Mutating a nanobody against a bacterial four-helix bundle protein

The starting design is a nanobody of 124 residues that lies across the helices of its target, a bacterial four-helix bundle protein. A structure prediction model produced all the structures and binding outcomes described here, and none was measured.

Target sequence: MEERYSLTDQIRRSSRSVAANLAEAYRKRRYPKAFVSKLSDAEGEAAETQVWLQFARSFGYLSQDEEQHLSSLYDQIIGKIVTMINAPEKWSL

Starting nanobody: EVQLVESGGGLVQPGGSLRLSCAASGRTGSPIFMGWYRQAPGKGRELVAGIIVKGSYTGYADSVKGRFTISRDNAKNTLYLQMNSLRPEDTAVYYCAFWIRVKEGLRRFIKQYWGQGTLVTVSS

The two are predicted to dock like this:
Amino acid sequence: MEERYSLTDQIRRSSRSVAANLAEAYRKRRYPKAFVSKLSDAEGEAAETQVWLQFARSFGYLSQDEEQHLSSLYDQIIGKIVTMINAPEKWSL
Amino acid sequence: EVQLVESGGGLVQPGGSLRLSCAASGRTGSPIFMGWYRQAPGKGRELVAGIIVKGSYTGYADSVKGRFTISRDNAKNTLYLQMNSLRPEDTAVYYCAFWIRVKEGLRRFIKQYWGQGTLVTVSS
Repeated sequence: MEERYSLTDQIRRSSRSVAANLAEAYRKRRYPKAFVSKLSDAEGEAAETQVWLQFARSFGYLSQDEEQHLSSLYDQIIGKIVTMINAPEKWSL
Repeated sequence: EVQLVESGGGLVQPGGSLRLSCAASGRTGSPIFMGWYRQAPGKGRELVAGIIVKGSYTGYADSVKGRFTISRDNAKNTLYLQMNSLRPEDTAVYYCAFWIRVKEGLRRFIKQYWGQGTLVTVSS
């Protein structure tokens, strides 16, 4: 079904964007505001991925157990990002 | 602040139709998702239909596919749900909800905004 493939592709794109924004944040550790900005972008993409997962579960593309498992991985990622955002100086050079 | 106000609910016979409206006001920003949820008495809230703004993609729960149509009017900042061939099991309070990207200071996050709900009763 075309809508299923489109949603799966968006999940893949948003999840990969989390990794890309984290890598960019790492390169910008010397600049606390830029570091936090890229971390906040990663947080936004992680939250967006969780929205897509809820949508996929609701429309029958994922089981409840699959959605809860995947969503919990993004909860862990978000938690680590928030820790870094709250103390950006600990990560800068 | 974003305010969402639903309207169009009511009592309808099985097989009938209703059109729900959700008027959005305030800072609607950059929404990523807009949807209709419903909650039957004693049950959890479930997603019925949604629009993924990125890619302009619409999706539906299996229970309503082919009967319900979600749409939006950007000029009126309004989200719609056309409900056809209604069944008693569609009886619920229907809520519209927006997920919106926001920036506050150094943080970017997704906020959820919910309307007050509109009751749809499908009964003989």

Residues are numbered sequentially along each chain, without an antibody numbering scheme. In CDR1, the binder's I32 rests on target E48 and V51, and F33 on target F55. In CDR2, I52 meets target L7 and W52, and Y57 meets target E3 and S6. CDR3 contributes hydrophobic contacts from L106, W99 and I110, while its R101, R107 and R108 form salt bridges with target E48, E43 and D41, respectively. Every mutation is made in the binder, and each variant is compared with the parent, the best design up to that point.

With the L106P variant, binding is expected to increase greatly over the starting design. This CDR3 residue keeps its backbone hydrogen bond to target S40 but trades packing on target V36 for I85, and the neighbouring R107 gains packing on target E43 and V82. Proline restricts the backbone, so it may hold the loop in a shape that suits these helices. The variant becomes the parent.

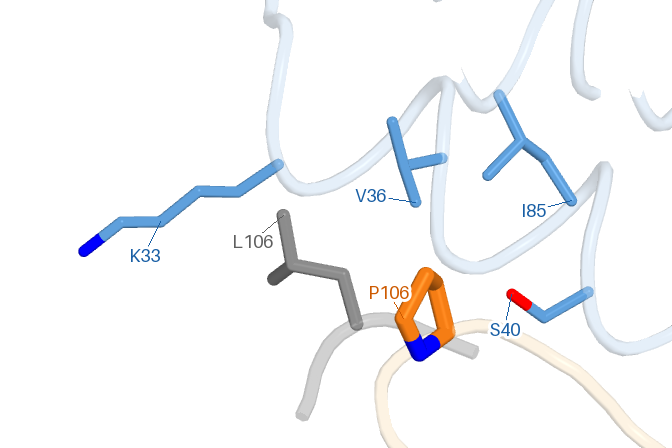
L106P near target V36, S40 and I85, with the old side chain gray, the new one orange and target residues blue. In every panel, a dashed line is a polar contact in that particular model; the discussion ignores those that don't recur across predictions.

The predicted verdict on I32Y, F33W and P106N is strongly detrimental. Y32 hydrogen-bonds to target E48 but leaves V51 and W52, and the larger W33 shifts from target W52 toward F59. N106 keeps the backbone bond but gives up target I85. Lost hydrophobic packing is a plausible cause, though no single mutation can be blamed.

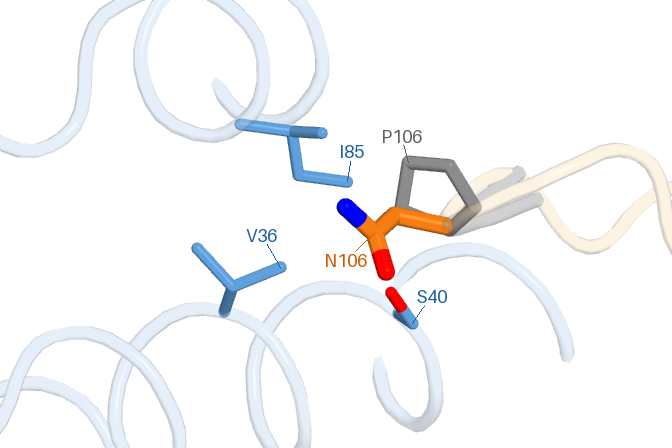
P106N beside target V36, S40 and I85.

Once R101S is introduced, the modelled interaction weakens. In CDR3, R101 forms a salt bridge with target E48, despite lying near the positive target R13, whereas serine makes no lasting contact. The binder's R108 picks up salt bridges to target E45 and E48, but P106 and R107 lose hydrophobic contacts. Removing this side chain's contact with nothing in its place seems to unsettle the loop.

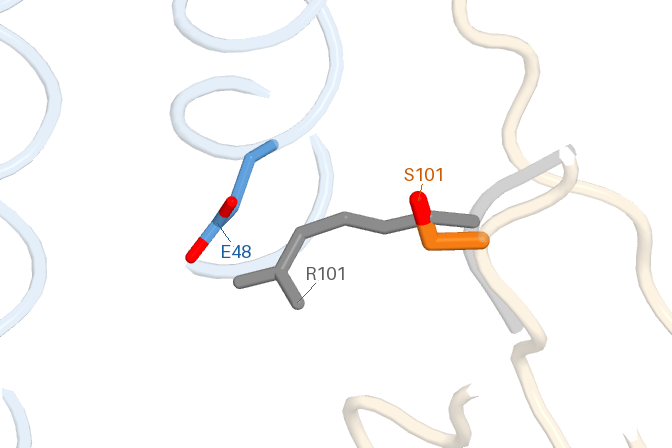
R101S beside target E48.

Following Y57E, T58F and R107L, predicted binding is greatly reduced. In the parent, Y57 lies against target S6, T58 only grazes target E3, and R107 pairs with target E43. The variant cannot be placed reliably, so its contacts are unknown, although leucine could not supply that salt bridge.

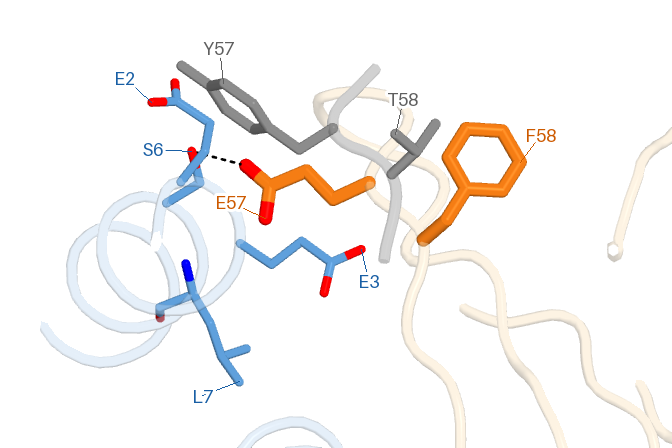
Y57E and T58F with target E2, E3, S6 and L7.

When it comes to K54R, W99E and P106I, computed binding gets worse. R54 in CDR2 adds packing on target R13, and I106 touches both target V36 and I85. However, E99 keeps only target V51, where tryptophan also covered F55. A charge on this hydrophobic patch and the loss of proline's rigidity are both possible costs.

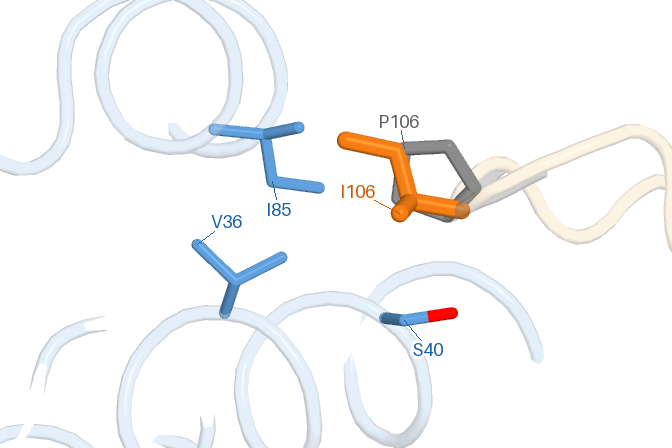
P106I among target V36, S40 and I85.

For the variant with I52L, Y57F and R107E, binding is expected to fall far below the parent's. The nanobody adopts a different pose, with L52 moving from target S6, L7 and Q10 toward E48 and V51, and F57 moving to target W52 and F55. E107 has no stable contact, as might be expected when an acid replaces the partner of the acidic target E43.

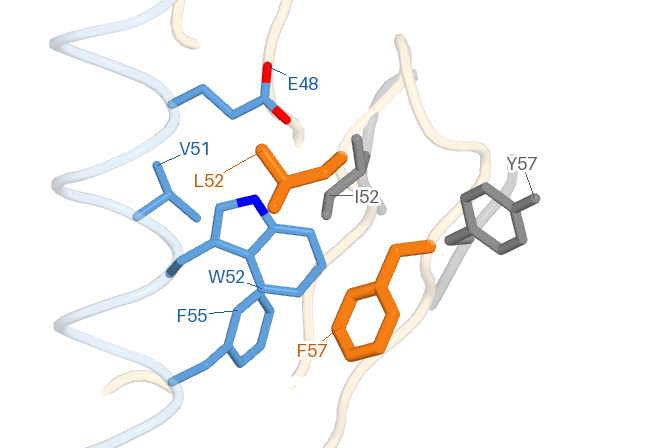
I52L and Y57F near target E48, V51, W52 and F55, with the old binder laid onto the new pose.

The combination of K54S, P106R and R108H is judged detrimental to predicted binding. S54 exchanges packing on target Q10 for a backbone hydrogen bond, R106 adds a hydrogen bond to the backbone of target I85, and H108 bonds to that of target S40. The contacts do not explain the decline, but they show that added hydrogen bonds need not improve a design.

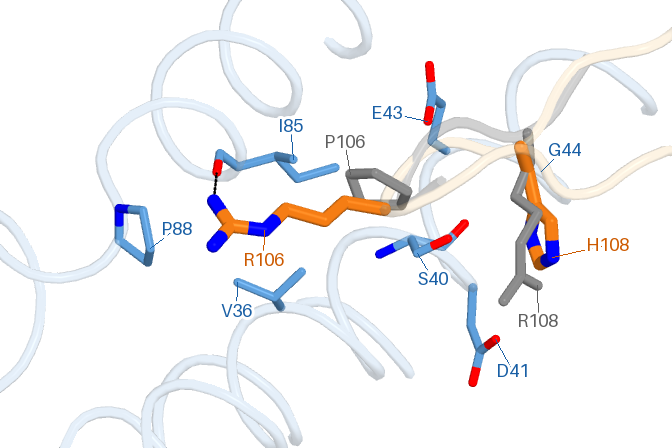
P106R and R108H with target V36, S40, D41, E43, G44 and I85.

Once I52V, Y57S and P106F are in place, the modelled interaction weakens. The shorter V52 no longer reaches target Q10, while S57 hydrogen-bonds to target S6. F106 lies on target S37 and loses both the backbone bond to S40 and the contact with I85, suggesting that the bulky ring displaces this part of CDR3.

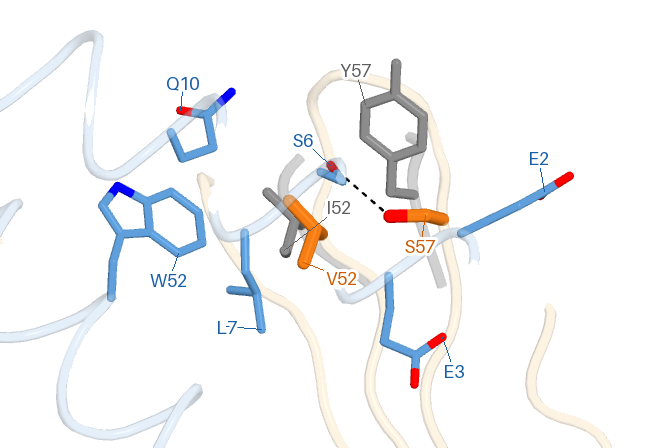
I52V and Y57S near target E2, E3, S6, L7, Q10 and W52.

After F33Y, Y57E and T58R, predicted binding is sharply reduced. Y33 still covers target W52 and F55, E57 hydrogen-bonds to target S6, and R58 remains marginal. The binder's R108 loses target G44, but the contacts change too little to account for the drop. A glutamate near the target's acidic E2 and E3, or a hydroxyl against its aromatic patch, may be unfavourable.

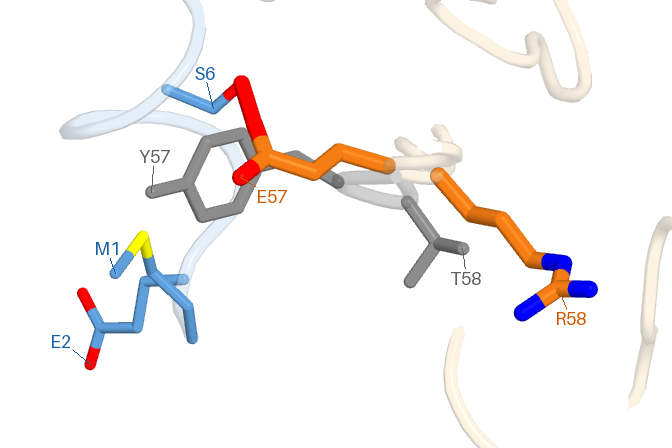
Y57E and T58R beside target M1, E2 and S6.

As for R107A, computed binding gets much worse. Arginine lays its long side chain against target E43 and V82 and forms a salt bridge with E43, while alanine merely brushes target S40. The flanking P106 and R108 also lose contacts. Because this mutation is made alone, it is good evidence that R107 anchors the surrounding stretch of CDR3.

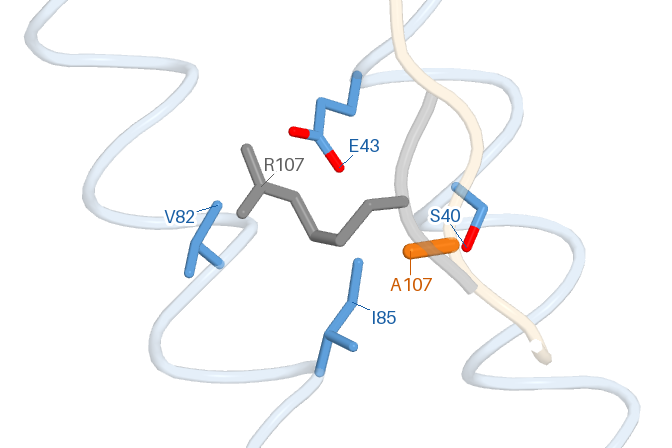
R107A with target S40, E43, V82 and I85.

With I52N, R108L and I110F, binding is expected to decrease greatly. No dependable pose emerges. The parent uses I52 against target L7 and W52, R108 against target S40 and G44, and I110 against target A47, E48 and V51. A polar amide at the first site or a bulky ring at the last might disrupt the fit.

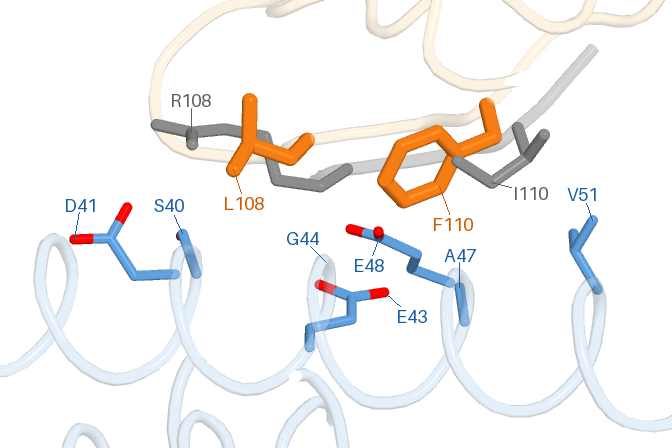
R108L and I110F near target S40, G44, A47, E48 and V51.

The predicted verdict on T28V, K54R and Y57I is beneficial. Position 28 in CDR1 stays clear of the target, and I57 rests on target S6 as tyrosine did. R54 keeps target Q10 and adds packing on R13 despite their shared charge, which arginine's flat guanidinium group can permit. That contact may help, but the mutations cannot be separated. All three pass into the new parent, alongside P106.

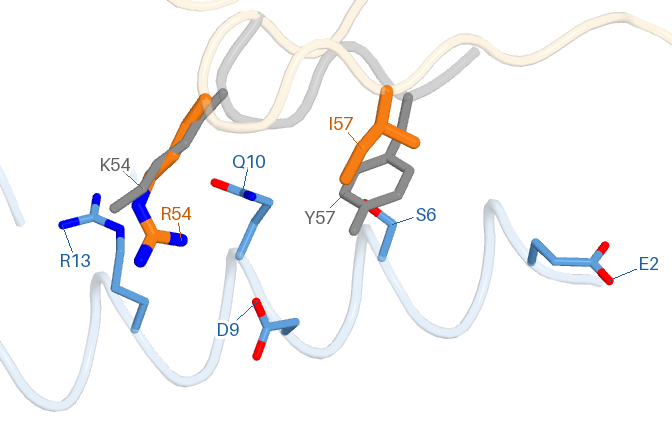
K54R and Y57I with target E2, S6, D9, Q10 and R13.

Once R54D, R108K and I110L are introduced, the modelled interaction weakens greatly. D54 hydrogen-bonds to target Q10 but loses the packing on Q10 and R13, so an opposite charge does not secure R13. K108 gains a salt bridge with target D41 while leaving S40, E43 and G44. L110 keeps isoleucine's partners, but P106 and R107 lose packing, suggesting a less well seated CDR3.

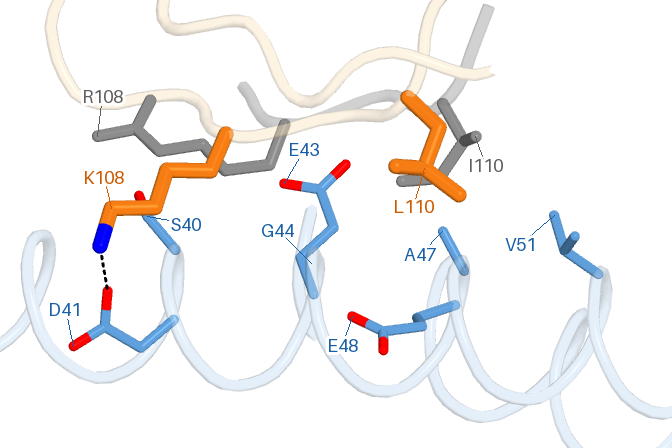
R108K and I110L near target D41, E43, G44, A47, E48 and V51.

Following I32Y, G59S and R108N, predicted binding is much reduced. Tyrosine again hydrogen-bonds to target E48 and gives up V51. S59 gains a contact with target F59, and N108 preserves much of arginine's hold on target S40, E43 and G44. The binder's F33, I52 and R54 all lose packing, so the larger residues at 32 and 59 may disturb the fit of CDR1 and CDR2.

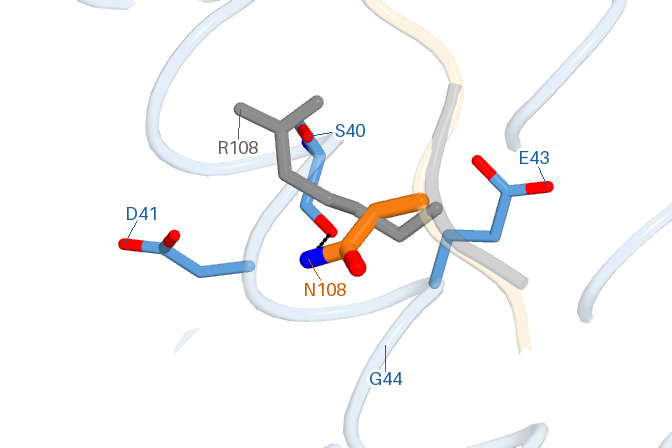
R108N beside target S40, D41, E43 and G44.

When it comes to I32Y, W99N and R107P, computed binding gets far worse. The complex is too uncertain for contacts to be assigned. These mutations replace two hydrophobic partners of target V51 and remove the charge that pairs with target E43, so both regions probably suffer.

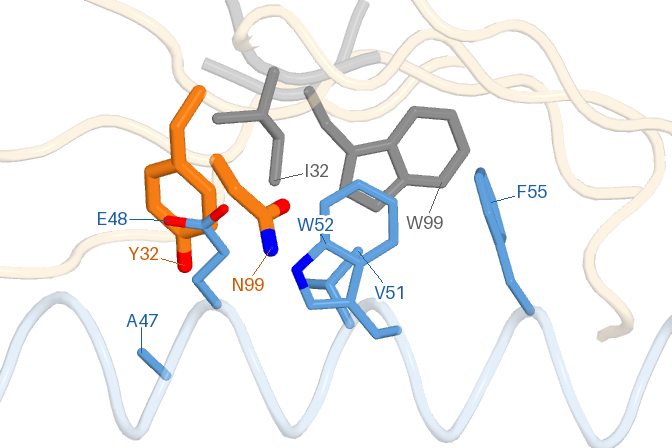
I32Y and W99N with target A47, E48, V51, W52 and F55.

In the variant carrying F33W, R54Q and I57H, binding is expected to drop steeply. W33 once more lies on target F55 and F59 instead of W52. Q54 replaces packing on target Q10 and R13 with a hydrogen bond to Q10, and H57 stays on target S6. CDR3 also loses target V82 and I85, which suggests that the changes spread across the interface.

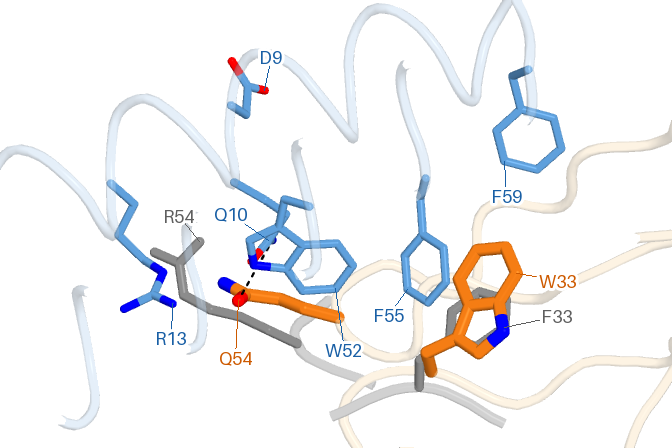
R54Q and F33W near target Q10, R13, W52, F55 and F59.

The set I57G, R101D and R107G is predicted to be highly detrimental. The glycines hardly reach the target, and D101 puts a negative charge beside target E48, where arginine formed a salt bridge. The binder's R108 takes up that bridge, but it apparently cannot offset the repulsion and the missing R107 anchor.

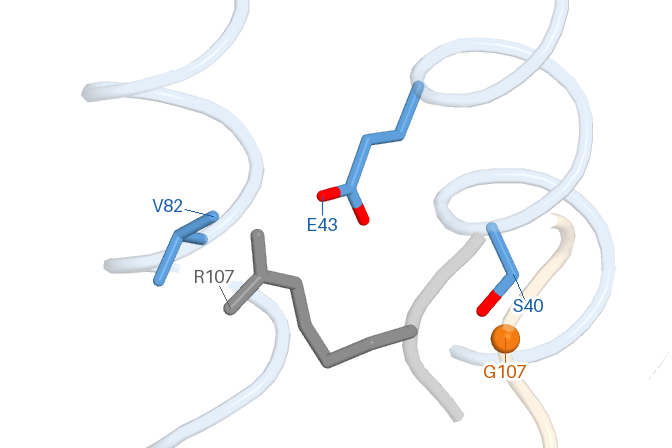
R107G with target S40, E43 and V82.

Once I32N, R101E and I110M are made, the modelled interaction becomes much weaker. M110 retains target A47, E48 and V51, but N32 leaves V51 and only skims target E48 and W52. E101 cannot pair with target E48 and scarcely contacts G44. The likely costs are lost hydrophobic cover and an added acid facing an acidic helix.

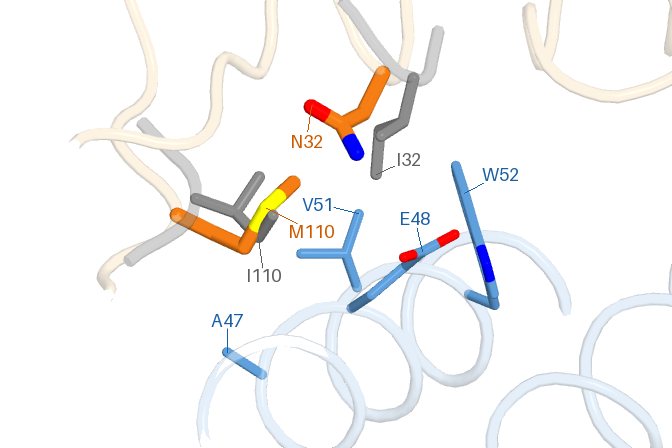
I110M and I32N near target A47, E48, V51 and W52.

Following I52M, R101L and R108K, predicted binding is enhanced. The pose shifts, and the flexible M52 leaves target Q10 to lie across V51, W52 and F55. The binder's I57 joins it on target W52 and F55, while I32, F33 and W99 give up some aromatic contacts. L101 trades the salt bridge for packing on target G44, so that bridge is dispensable in this setting. K108 forms a salt bridge with target D41 and, unlike in its earlier appearance, keeps S40, E43 and G44. The gain belongs to the combination, and all three mutations are kept.

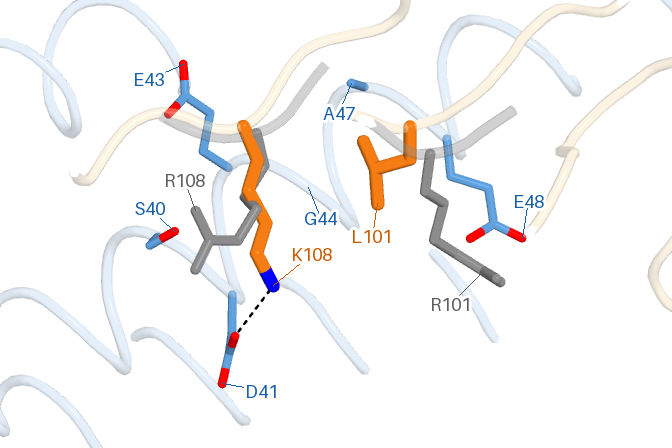
R108K and R101L with target S40, D41, E43, G44, A47 and E48.

This last variant is the best overall, with a confidently modelled interface and far better predicted binding than the start. It carries T28V, I52M, K54R, Y57I, R101L, L106P and R108K, and its R54 now supplies a salt bridge to target E48.

Final nanobody: EVQLVESGGGLVQPGGSLRLSCAASGRVGSPIFMGWYRQAPGKGRELVAGIMVRGSITGYADSVKGRFTISRDNAKNTLYLQMNSLRPEDTAVYYCAFWILVKEGPRKFIKQYWGQGTLVTVSS

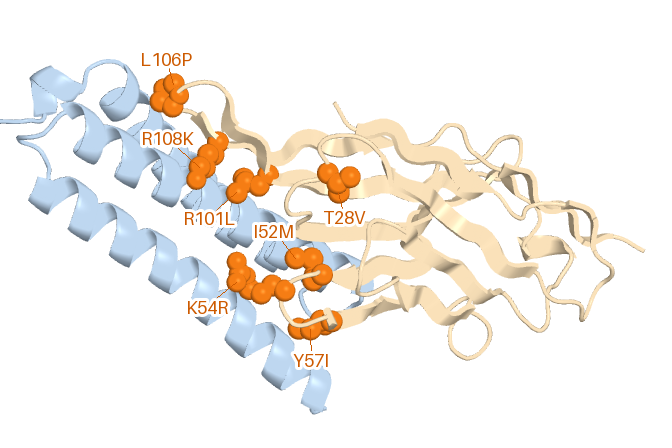
The final complex, with the target pale blue, the binder pale orange and side chains that differ from the start as orange spheres.

The predictions favor a binder that grips two regions of this target. Along the acidic helix and its neighbour, they favor proline at binder position 106, against target S40 and I85, and arginine at 107, against target E43 and V82. These two have the clearest support, since each was tested by a single mutation. A basic residue at 108 and an arginine or leucine that reaches the target from 101 complete the loop.

Over target A47, V51, W52 and F55, the predictions favor hydrophobic side chains, namely I32, F33, M52, I57, W99 and I110 of the binder, with R54 lying along target Q10 and R13. They disfavor replacing R107, shortening 101 to serine and, on the weaker evidence of combined mutations, acids at 57, 99 or 101, larger rings at 32 or 33, and polar residues that buy a hydrogen bond at the expense of packing.